The starting design is a nanobody that lies against a helical surface of its target, an acyl-CoA dehydrogenase/oxidase C-terminal domain-containing protein from a Gammaproteobacteria bacterium. All the structures and effects described here are computed, not measured.

Target: MEILDETIQEAIVCICSEAIGAMEKCYKLTIEYTQQREQFGQSLSKFQALQHRMVDMFMETEFTKSFLLKVLATEDASEKTKLIYGLKNQVAKAGKKVGEEAVQLHGGMGVTQEMSVGHYLKRLMVISHLFGSSDYFLDKYIDS

Starting nanobody: EVQLVESGGGLVQAGGSLRLSCVASGIDIRFVLMAWYRQPPGNERDWVATILGDAPTYADSVKGRFTVSRDNAKNTLYLQMNSLEPEDTATYYCWDNRRNIWGQGTLVTVSS

Structure prediction before any mutation:
């Protein structure tokens, strides 16, 4: 039976919304951190490479947000359920990518930052497994 | 006080061009993630383009036709819109990601 309980579907939408918020915090904190570390700016090519990486984090976040909005706007129950499966898979993949990139761009120098981005990554990884793995939701999306 | 003011909107024929400006005051837009969004009549606000430093990116629907840029001396963000189509009709908004601040918008109408 492919049907998720309506209550579980609402819970999945809620945690995906939380994940998007965490992804937003990840890229915003990373932009602020890299500005404070102007000592990296010895080479414009190095600074510009960081700019591209942070824009990619923003793009992943925006795509995932648009996906959530499409789920919320969908009225047909069976189509909405399929989109919820896709959304959960997308959040799992994009959340990992954005969270890991945030930690990487903070480097080992994040000690004084204590680590806000580390906490967001940890939460994103928890969310990626709630109610099932990304593979579970991908399989459900494909089969629905 | 932080303020973003868009200008440059107007009526233009399909195939035409417009350049939108977003003048920022109270903030320095260098190394701030800035974006253009648009809201077509009766629809939700859609992302158009983003720039951080020298790294622009674009929605697929505008890629190749629109160019985002920044003049640091004037603290102004630009959106150059070429090959305009009727579906580009919208109110265009400038957005400062750091402070989550929006401009008032500038209306662009593309007629066929």
């Amino acid at each position: 039976m492919e049907i998720l309980d309506e209550t579980i579907q609402e819970a999945i939408v809620c945690i995906c919304s939380e994940a998007i918020g965490a992804m937003e915090k990840c890229y915003k904190l990373t932009i602020e951190y890299t500005q404070q570390r102007e000592q990296f700016g010895q080479s414009l090519s190095k600074f510009q490479a960081l700019q591209h990486r942070m824009v990619d984090m923003f793009m992943e976040t925006e795509f995932t947000k648009s996906f959530l909005l499409k789920v919320l706007a969908t009225e047909d129950a069976s189509e909405k359920t399929k989109l919820i499966y896709g959304l959960k898979n997308q959040v799992a993949k994009a959340g990992k990518k954005v969270g890991e990139e945030a930690v990487q761009l903070h480097g080992g120098m994040g000690v004084t930052q204590e680590m806000s981005v580390g906490h967001y990554l940890k939460r994103l990884m928890v969310i990626s497994h709630l109610f099932g793995s990304s593979d579970y939701f991908l399989d459900k999306y494909i089969d629905s | 006080e932080v303020q973003l003011v868009e200008s440059g909107g107007g009526l233009v024929q399909a195939g035409g061009s417009l350049r939108l400006s977003c003048v920022a005051s109270g903030i320095d837009i260098r190394f701030v993630l800035m974006a253009w969004y648009r809201q077509p009549p009766g629809n939700e606000r859609d992302w158009v383009a983003t720039i951080l430093g020298d790294a622009p990116t674009y929605a697929d629907s505008v890629k190749g036709r629109f160019t985002v840029s920044r003049d640091n001396a004037k603290n102004t963000l630009y959106l150059q819109m070429n090959s305009l189509e009727p579906e580009d009709t919208a109110t265009y908004y400038c957005w400062d990601n750091r402070r989550n601040i929006w401009g008032q918008g500038t209306l662009v109408t593309v007629s066929s």

Residues are numbered sequentially along each chain, without an antibody numbering scheme. The binder's Leu33, Trp47, Thr50 and Trp95 gather around target Phe58. In CDR2, Leu52 rests on target Ile31, Gln51, Met54 and Val55, with Ala55 and Thr57 covering neighboring surface. Hydrogen bonds join binder Phe31 to target Gln35 and binder Asp54 to target Gln51, both through backbone, as well as binder Tyr37 to target Glu62 and binder Asn97 to target Tyr27. All changes are made in the binder.

## Variant 1

With Val32Asn and Pro56Thr, the nanobody is a better predicted binder than the start. Position 32 in CDR1 only grazes target Gln35, before and after. In CDR2, Thr56 brushes target Val55 where proline had no steady partner, and binder Ala55 now settles against Val55 too. Removing proline's rigid ring may let the loop fit more closely, though either change could be responsible. This becomes the running best.

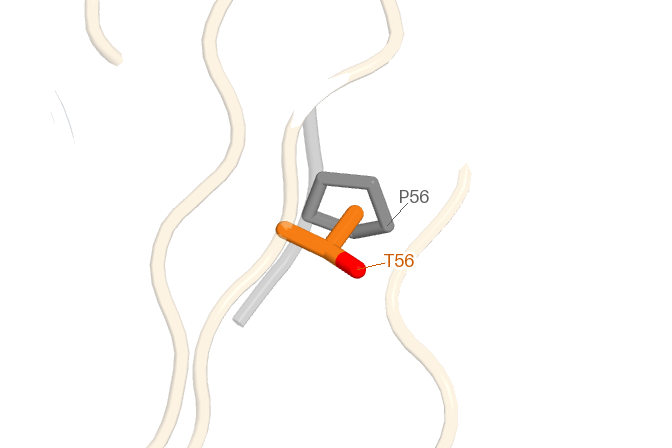
Pro56Thr, with the old side chain gray and the new one orange; target residues, blue in the close-ups, are too distant to be drawn here. Dashes in these pictures mark polar contacts in a single prediction; the text follows the consensus of the predictions, so the two can differ.

## Variant 2

Gly53Asn with Trp95Leu scores below the running best. Asn53 loses glycine's faint contact with target Gln51, and Leu95 in CDR3 no longer holds target Phe58. The binder shifts, and its Asp54 loses a hydrogen bond to target Gln48. Leucine may be too small to replace an aromatic ring here. Both changes are dropped.

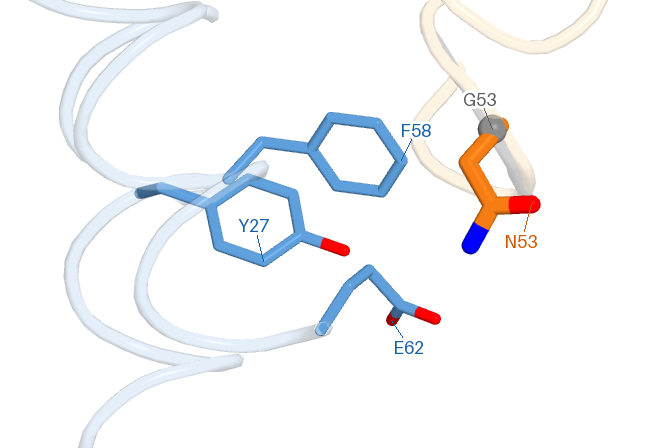
Gly53Asn, with the old binder laid onto the new pose and target Tyr27, Phe58 and Glu62 drawn.

## Variant 3

The pair Ala55Ser and Asn97Ile is computed to be strongly unfavorable, and the binder cannot be placed reliably. Ala55 had nestled against target Gln51, His52 and Val55, while Asn97 only skimmed target Tyr27, Lys28 and Ile31. A hydroxyl may be costly in alanine's snug site, but there are no trustworthy new contacts to check. Neither change is kept.

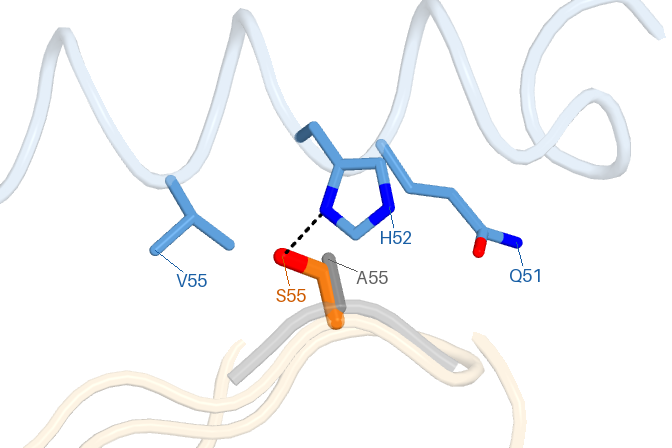
Ala55Ser beside target Gln51, His52 and Val55.

## Variant 4

Leu33Ile, Thr57Leu and Asn97Arg give a much poorer predicted binder, with no dependable pose. Leu33 had bridged target Ile31 and Phe58, and Thr57 had rested on target Val55. Isoleucine branches closer to the backbone than leucine and may fit differently, while Arg97 could be repelled by target Lys28. The running best stands.

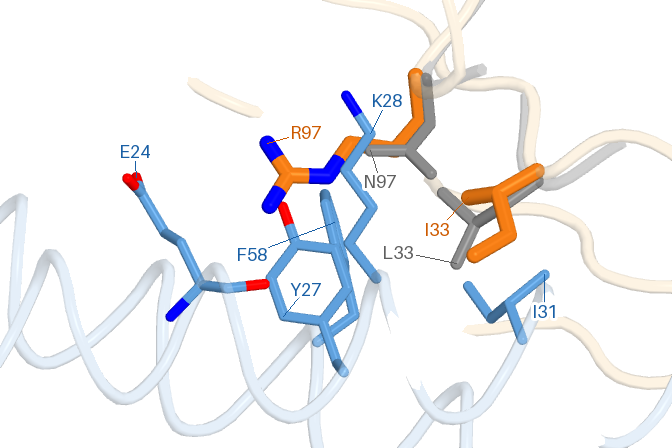
Asn97Arg and Leu33Ile laid onto the earlier design's pose, with target Glu24, Tyr27, Lys28, Ile31 and Phe58.

## Variant 5

Phe31Tyr with Arg98Leu scores above the running best. Tyr31 keeps the backbone hydrogen bond to target Gln35 and adds contact with target Ser45 and Lys46, a polar edge that plausibly suits a hydroxyl-bearing ring. Arg98 had grazed target Lys28, whereas Leu98 grazes Gln35, so relief of repulsion between like charges may also contribute. Both changes carry forward.

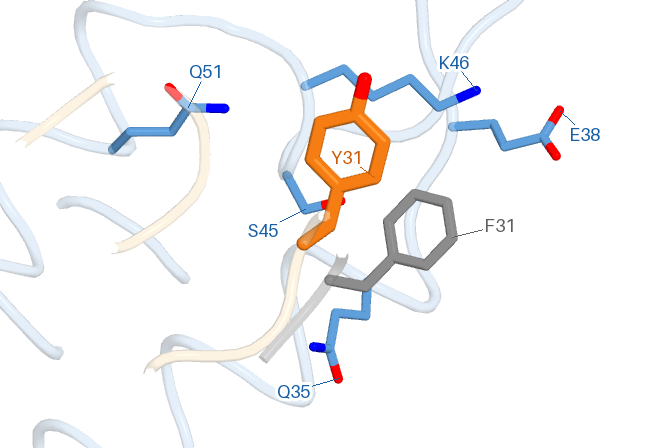
Phe31Tyr among target Gln35, Glu38, Ser45, Lys46 and Gln51.

## Variant 6

After Tyr31Lys and Leu33Tyr, the design is expected to be a far weaker binder, and its placement is uncertain. Lysine replaces a ring lying against target Lys46 with a like charge. Tyrosine may be too bulky or polar for Leu33's place between target Ile31 and Phe58. The pair is discarded.

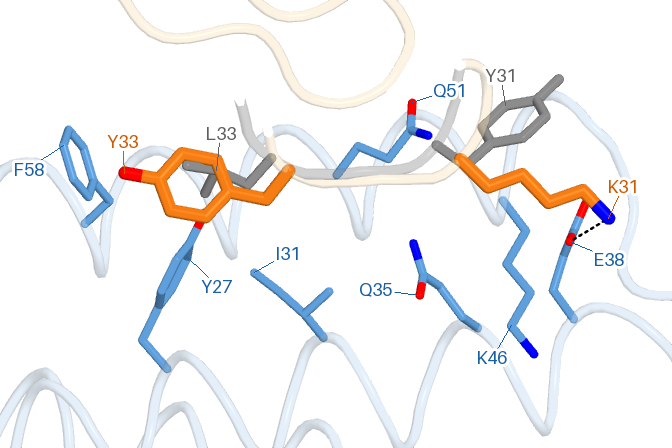
Leu33Tyr and Tyr31Lys with target Tyr27, Ile31, Gln35, Glu38, Lys46, Gln51 and Phe58.

## Variant 7

Together, Asp54Leu, Asn97Met and Leu98Ser are computed to be favorable. Leu54 gives up aspartate's hydrogen bond to target Gln48 but still lies against that residue and keeps the backbone bond to target Gln51. Met97 fits against target Tyr27, Lys28 and Ile31, which asparagine only skimmed, and binder Leu52 gains contact with Ile31. Ser98 has no steady partner. Methionine's flexible, nonpolar chain is a plausible source of the gain, although its effect is not isolated. This is the new running best.

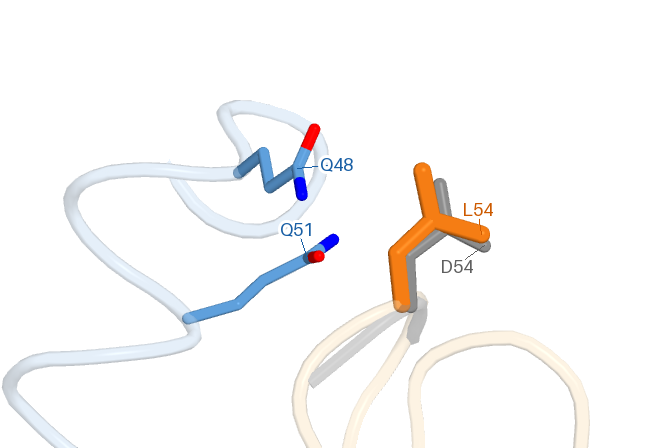
Asp54Leu next to target Gln48 and Gln51.

## Variant 8

Thr50Ala, Leu52Trp and Leu54Tyr score far below the running best. Ala50 still meets target Phe58, Tyr54 keeps leucine's contacts, and Trp52 adds target Ser45 to those of Leu52. Binder Glu44 and Asp46 newly reach target Leu69 and Ser66, respectively, but binder Leu33 loses target Ile31. The larger rings may disturb the central fit despite the added contacts. None of the changes is retained.

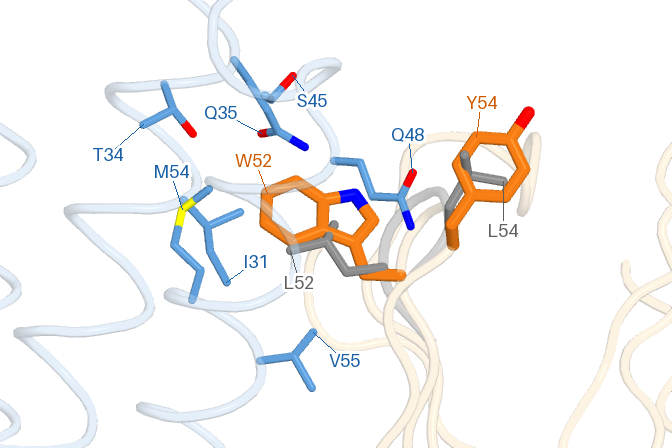
Leu52Trp and Leu54Tyr with target Ile31, Thr34, Gln35, Ser45, Gln48, Met54 and Val55.

## Variant 9

Combining Tyr31Glu, Leu52Ser and Thr56Leu makes a much poorer predicted binder that finds no convincing pose. Serine probably leaves a gap where Leu52 covered target Ile31, Gln51, Met54 and Val55. Glu31 removes the ring beside target Lys46, while Leu56 replaces a residue with only marginal contact. The running best is unchanged.

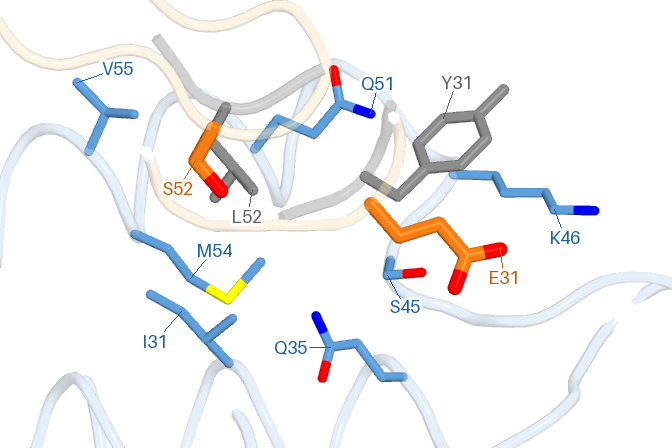
Leu52Ser and Tyr31Glu laid onto the earlier design's pose, with target Ile31, Gln35, Ser45, Lys46, Gln51, Met54 and Val55.

## Variant 10

Thr57Leu with Trp95Lys is expected to be a much weaker binder. Leu57 meets target Val55 and Met59 as threonine did, but Lys95 loses target Phe58. Binder Tyr37 and Trp47 lose their packing against target Glu62, and Met97 leaves target Tyr27. Binder Tyr31 gains target Ser45 and Leu33 gains Tyr27, evidently without compensating. As in variant 2, the loss of tryptophan's broad ring is a likely cause. Both changes are set aside.

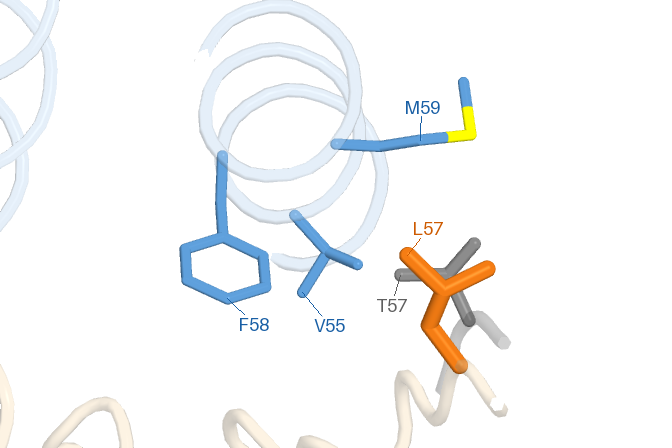
Thr57Leu near target Val55, Phe58 and Met59.

## Variant 11

The computed effect of Leu33Phe and Gly53Leu is highly unfavorable. Phe33 retains target Ile31 and Phe58, and Leu53 presses on target Phe47, Gln48 and Gln51, where glycine hardly made contact. However, binder Tyr31, Tyr37 and Leu52 lose packing against target Lys46, Glu62 and Ile31, respectively. The added bulk may prop the surfaces apart. Neither change carries forward.

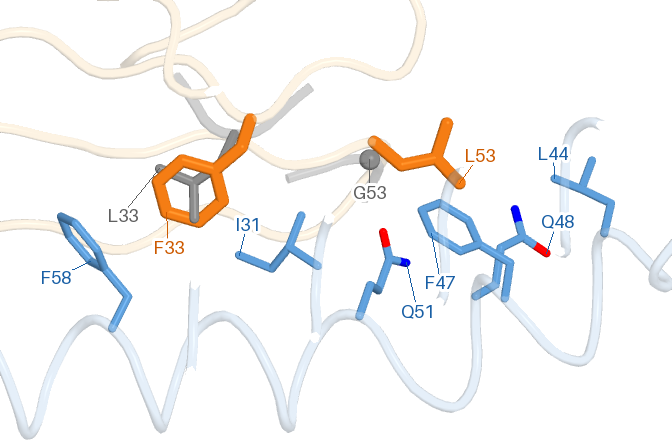
Leu33Phe and Gly53Leu with target Ile31, Leu44, Phe47, Gln48, Gln51 and Phe58.

## Variant 12

With Tyr31Leu, Asn32Val and Met97Asp, the design scores below the running best. Leu31 keeps the backbone bond to target Gln35 but loses target Lys46, and Val32 has no steady contact. Asp97 forms hydrogen bonds with target Tyr27 and Lys28, plus a salt bridge to Lys28, but gives up target Ile31. These polar bonds may not repay the lost packing and the cost of stripping water from a charge. The changes are dropped.

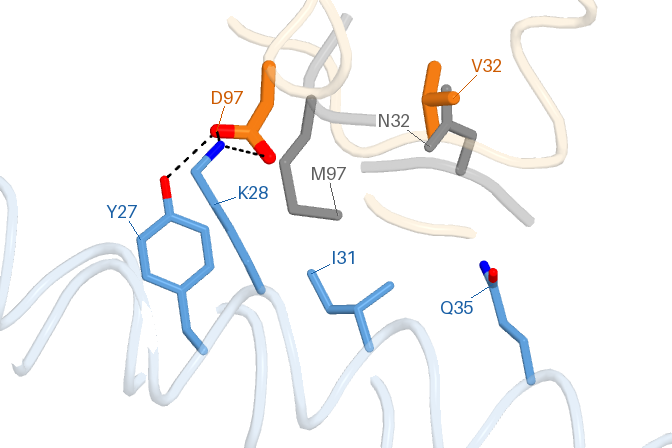
Met97Asp and Asn32Val with target Tyr27, Lys28, Ile31 and Gln35.

## Variant 13

Leu52His and Thr57Ile yield a far poorer predicted binder whose position is unresolved. Histidine brings a polar ring to Leu52's largely hydrophobic site among target Ile31, Met54 and Val55. Isoleucine enlarges the side chain facing target Val55 and Met59. Either could spoil the fit, and the running best stays.

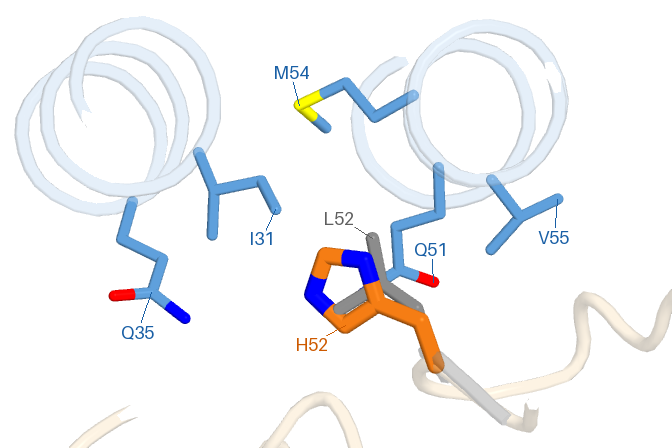
Leu52His among target Ile31, Gln35, Gln51, Met54 and Val55.

## Variant 14

Tyr31Asn, Leu52Tyr and Ala55Tyr are computed to be very unfavorable. Asn31 keeps its bond to target Gln35 and trades contact with Lys46 for a hydrogen bond to Ser45. Tyr52 retains leucine's partners, but Tyr55 holds only target His52, losing Gln51 and Val55. Binder Leu54 also loses its backbone bond to Gln51, suggesting that the rings crowd CDR2 out of place. Nothing is kept.

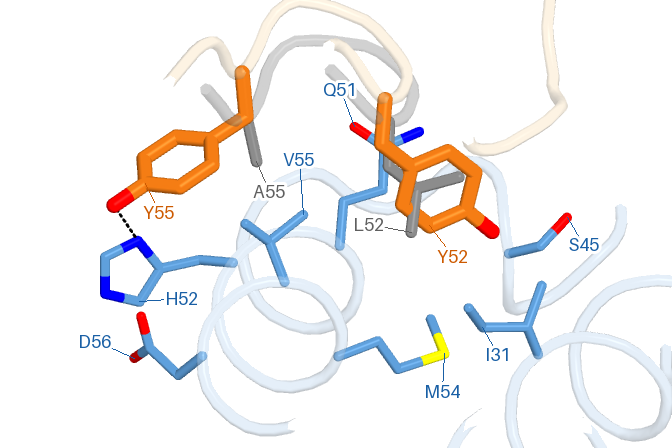
Leu52Tyr and Ala55Tyr with target Ile31, Ser45, Gln51, His52, Met54, Val55 and Asp56.

## Variant 15

The design carrying Gly53Leu, Leu54Gly and Ala55Leu is expected to be a far weaker binder and has no reliable pose. It enlarges both small residues beside target Gln51 and removes the side chain that lay against target Gln48. Crowding and an altered loop shape are plausible explanations. These changes are also discarded.

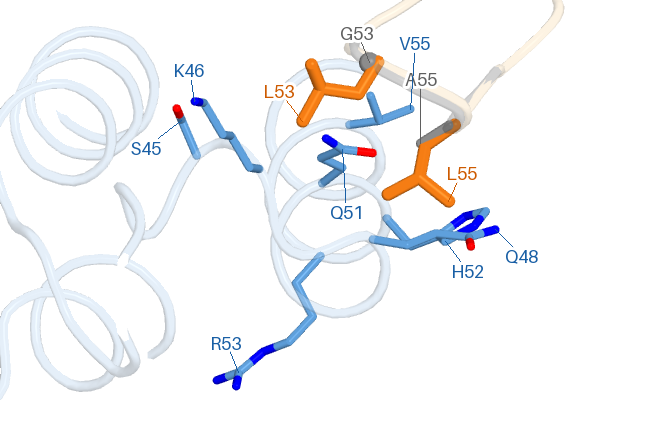
Ala55Leu and Gly53Leu laid onto the earlier design's pose, with target Ser45, Lys46, Gln48, Gln51, His52, Arg53 and Val55.

## What the target wants

The best design overall is variant 7, a far better predicted binder than the start, with a confidently modelled interface. It carries Phe31Tyr, Val32Asn, Asp54Leu, Pro56Thr, Asn97Met and Arg98Ser.

Final nanobody: EVQLVESGGGLVQAGGSLRLSCVASGIDIRYNLMAWYRQPPGNERDWVATILGLATTYADSVKGRFTVSRDNAKNTLYLQMNSLEPEDTATYYCWDMSRNIWGQGTLVTVSS

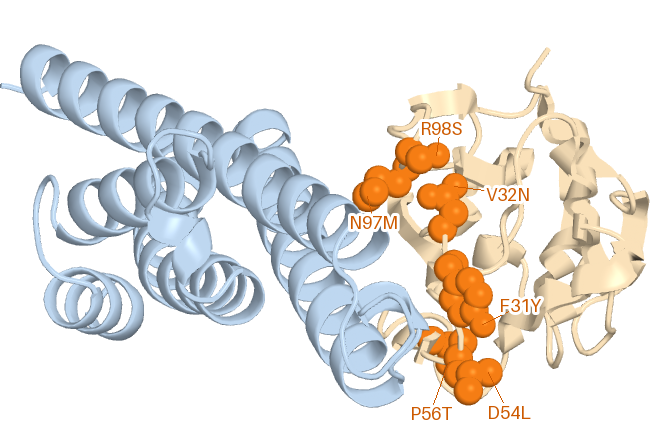
The final complex, with the target pale blue, the binder pale orange and side chains that differ from the start as orange spheres.

Because changes always came in groups, preferences at single positions are inferences. The predictions favor keeping the hydrophobic center, with binder Leu33, Trp47, Thr50 and the large aromatic Trp95 around target Phe58, and Leu52 over target Ile31, Met54 and Val55. They also favor small side chains at binder Gly53, Ala55 and Thr57, along with the hydrogen bonds from binder Tyr37 to target Glu62 and from the backbone at 31 and 54 to target Gln35 and Gln51.

At the edges, the favored binder residues are tyrosine at 31 against target Lys46, leucine at 54 against target Gln48, and a flexible, nonpolar methionine at 97 across target Tyr27, Lys28 and Ile31. The predictions argue against replacing Leu33, Leu52 or Trp95, adding bulk at 53, 55 or 57, and placing charges at 31 or 97. Extra contacts do not appear to help when they come at the expense of the existing fit.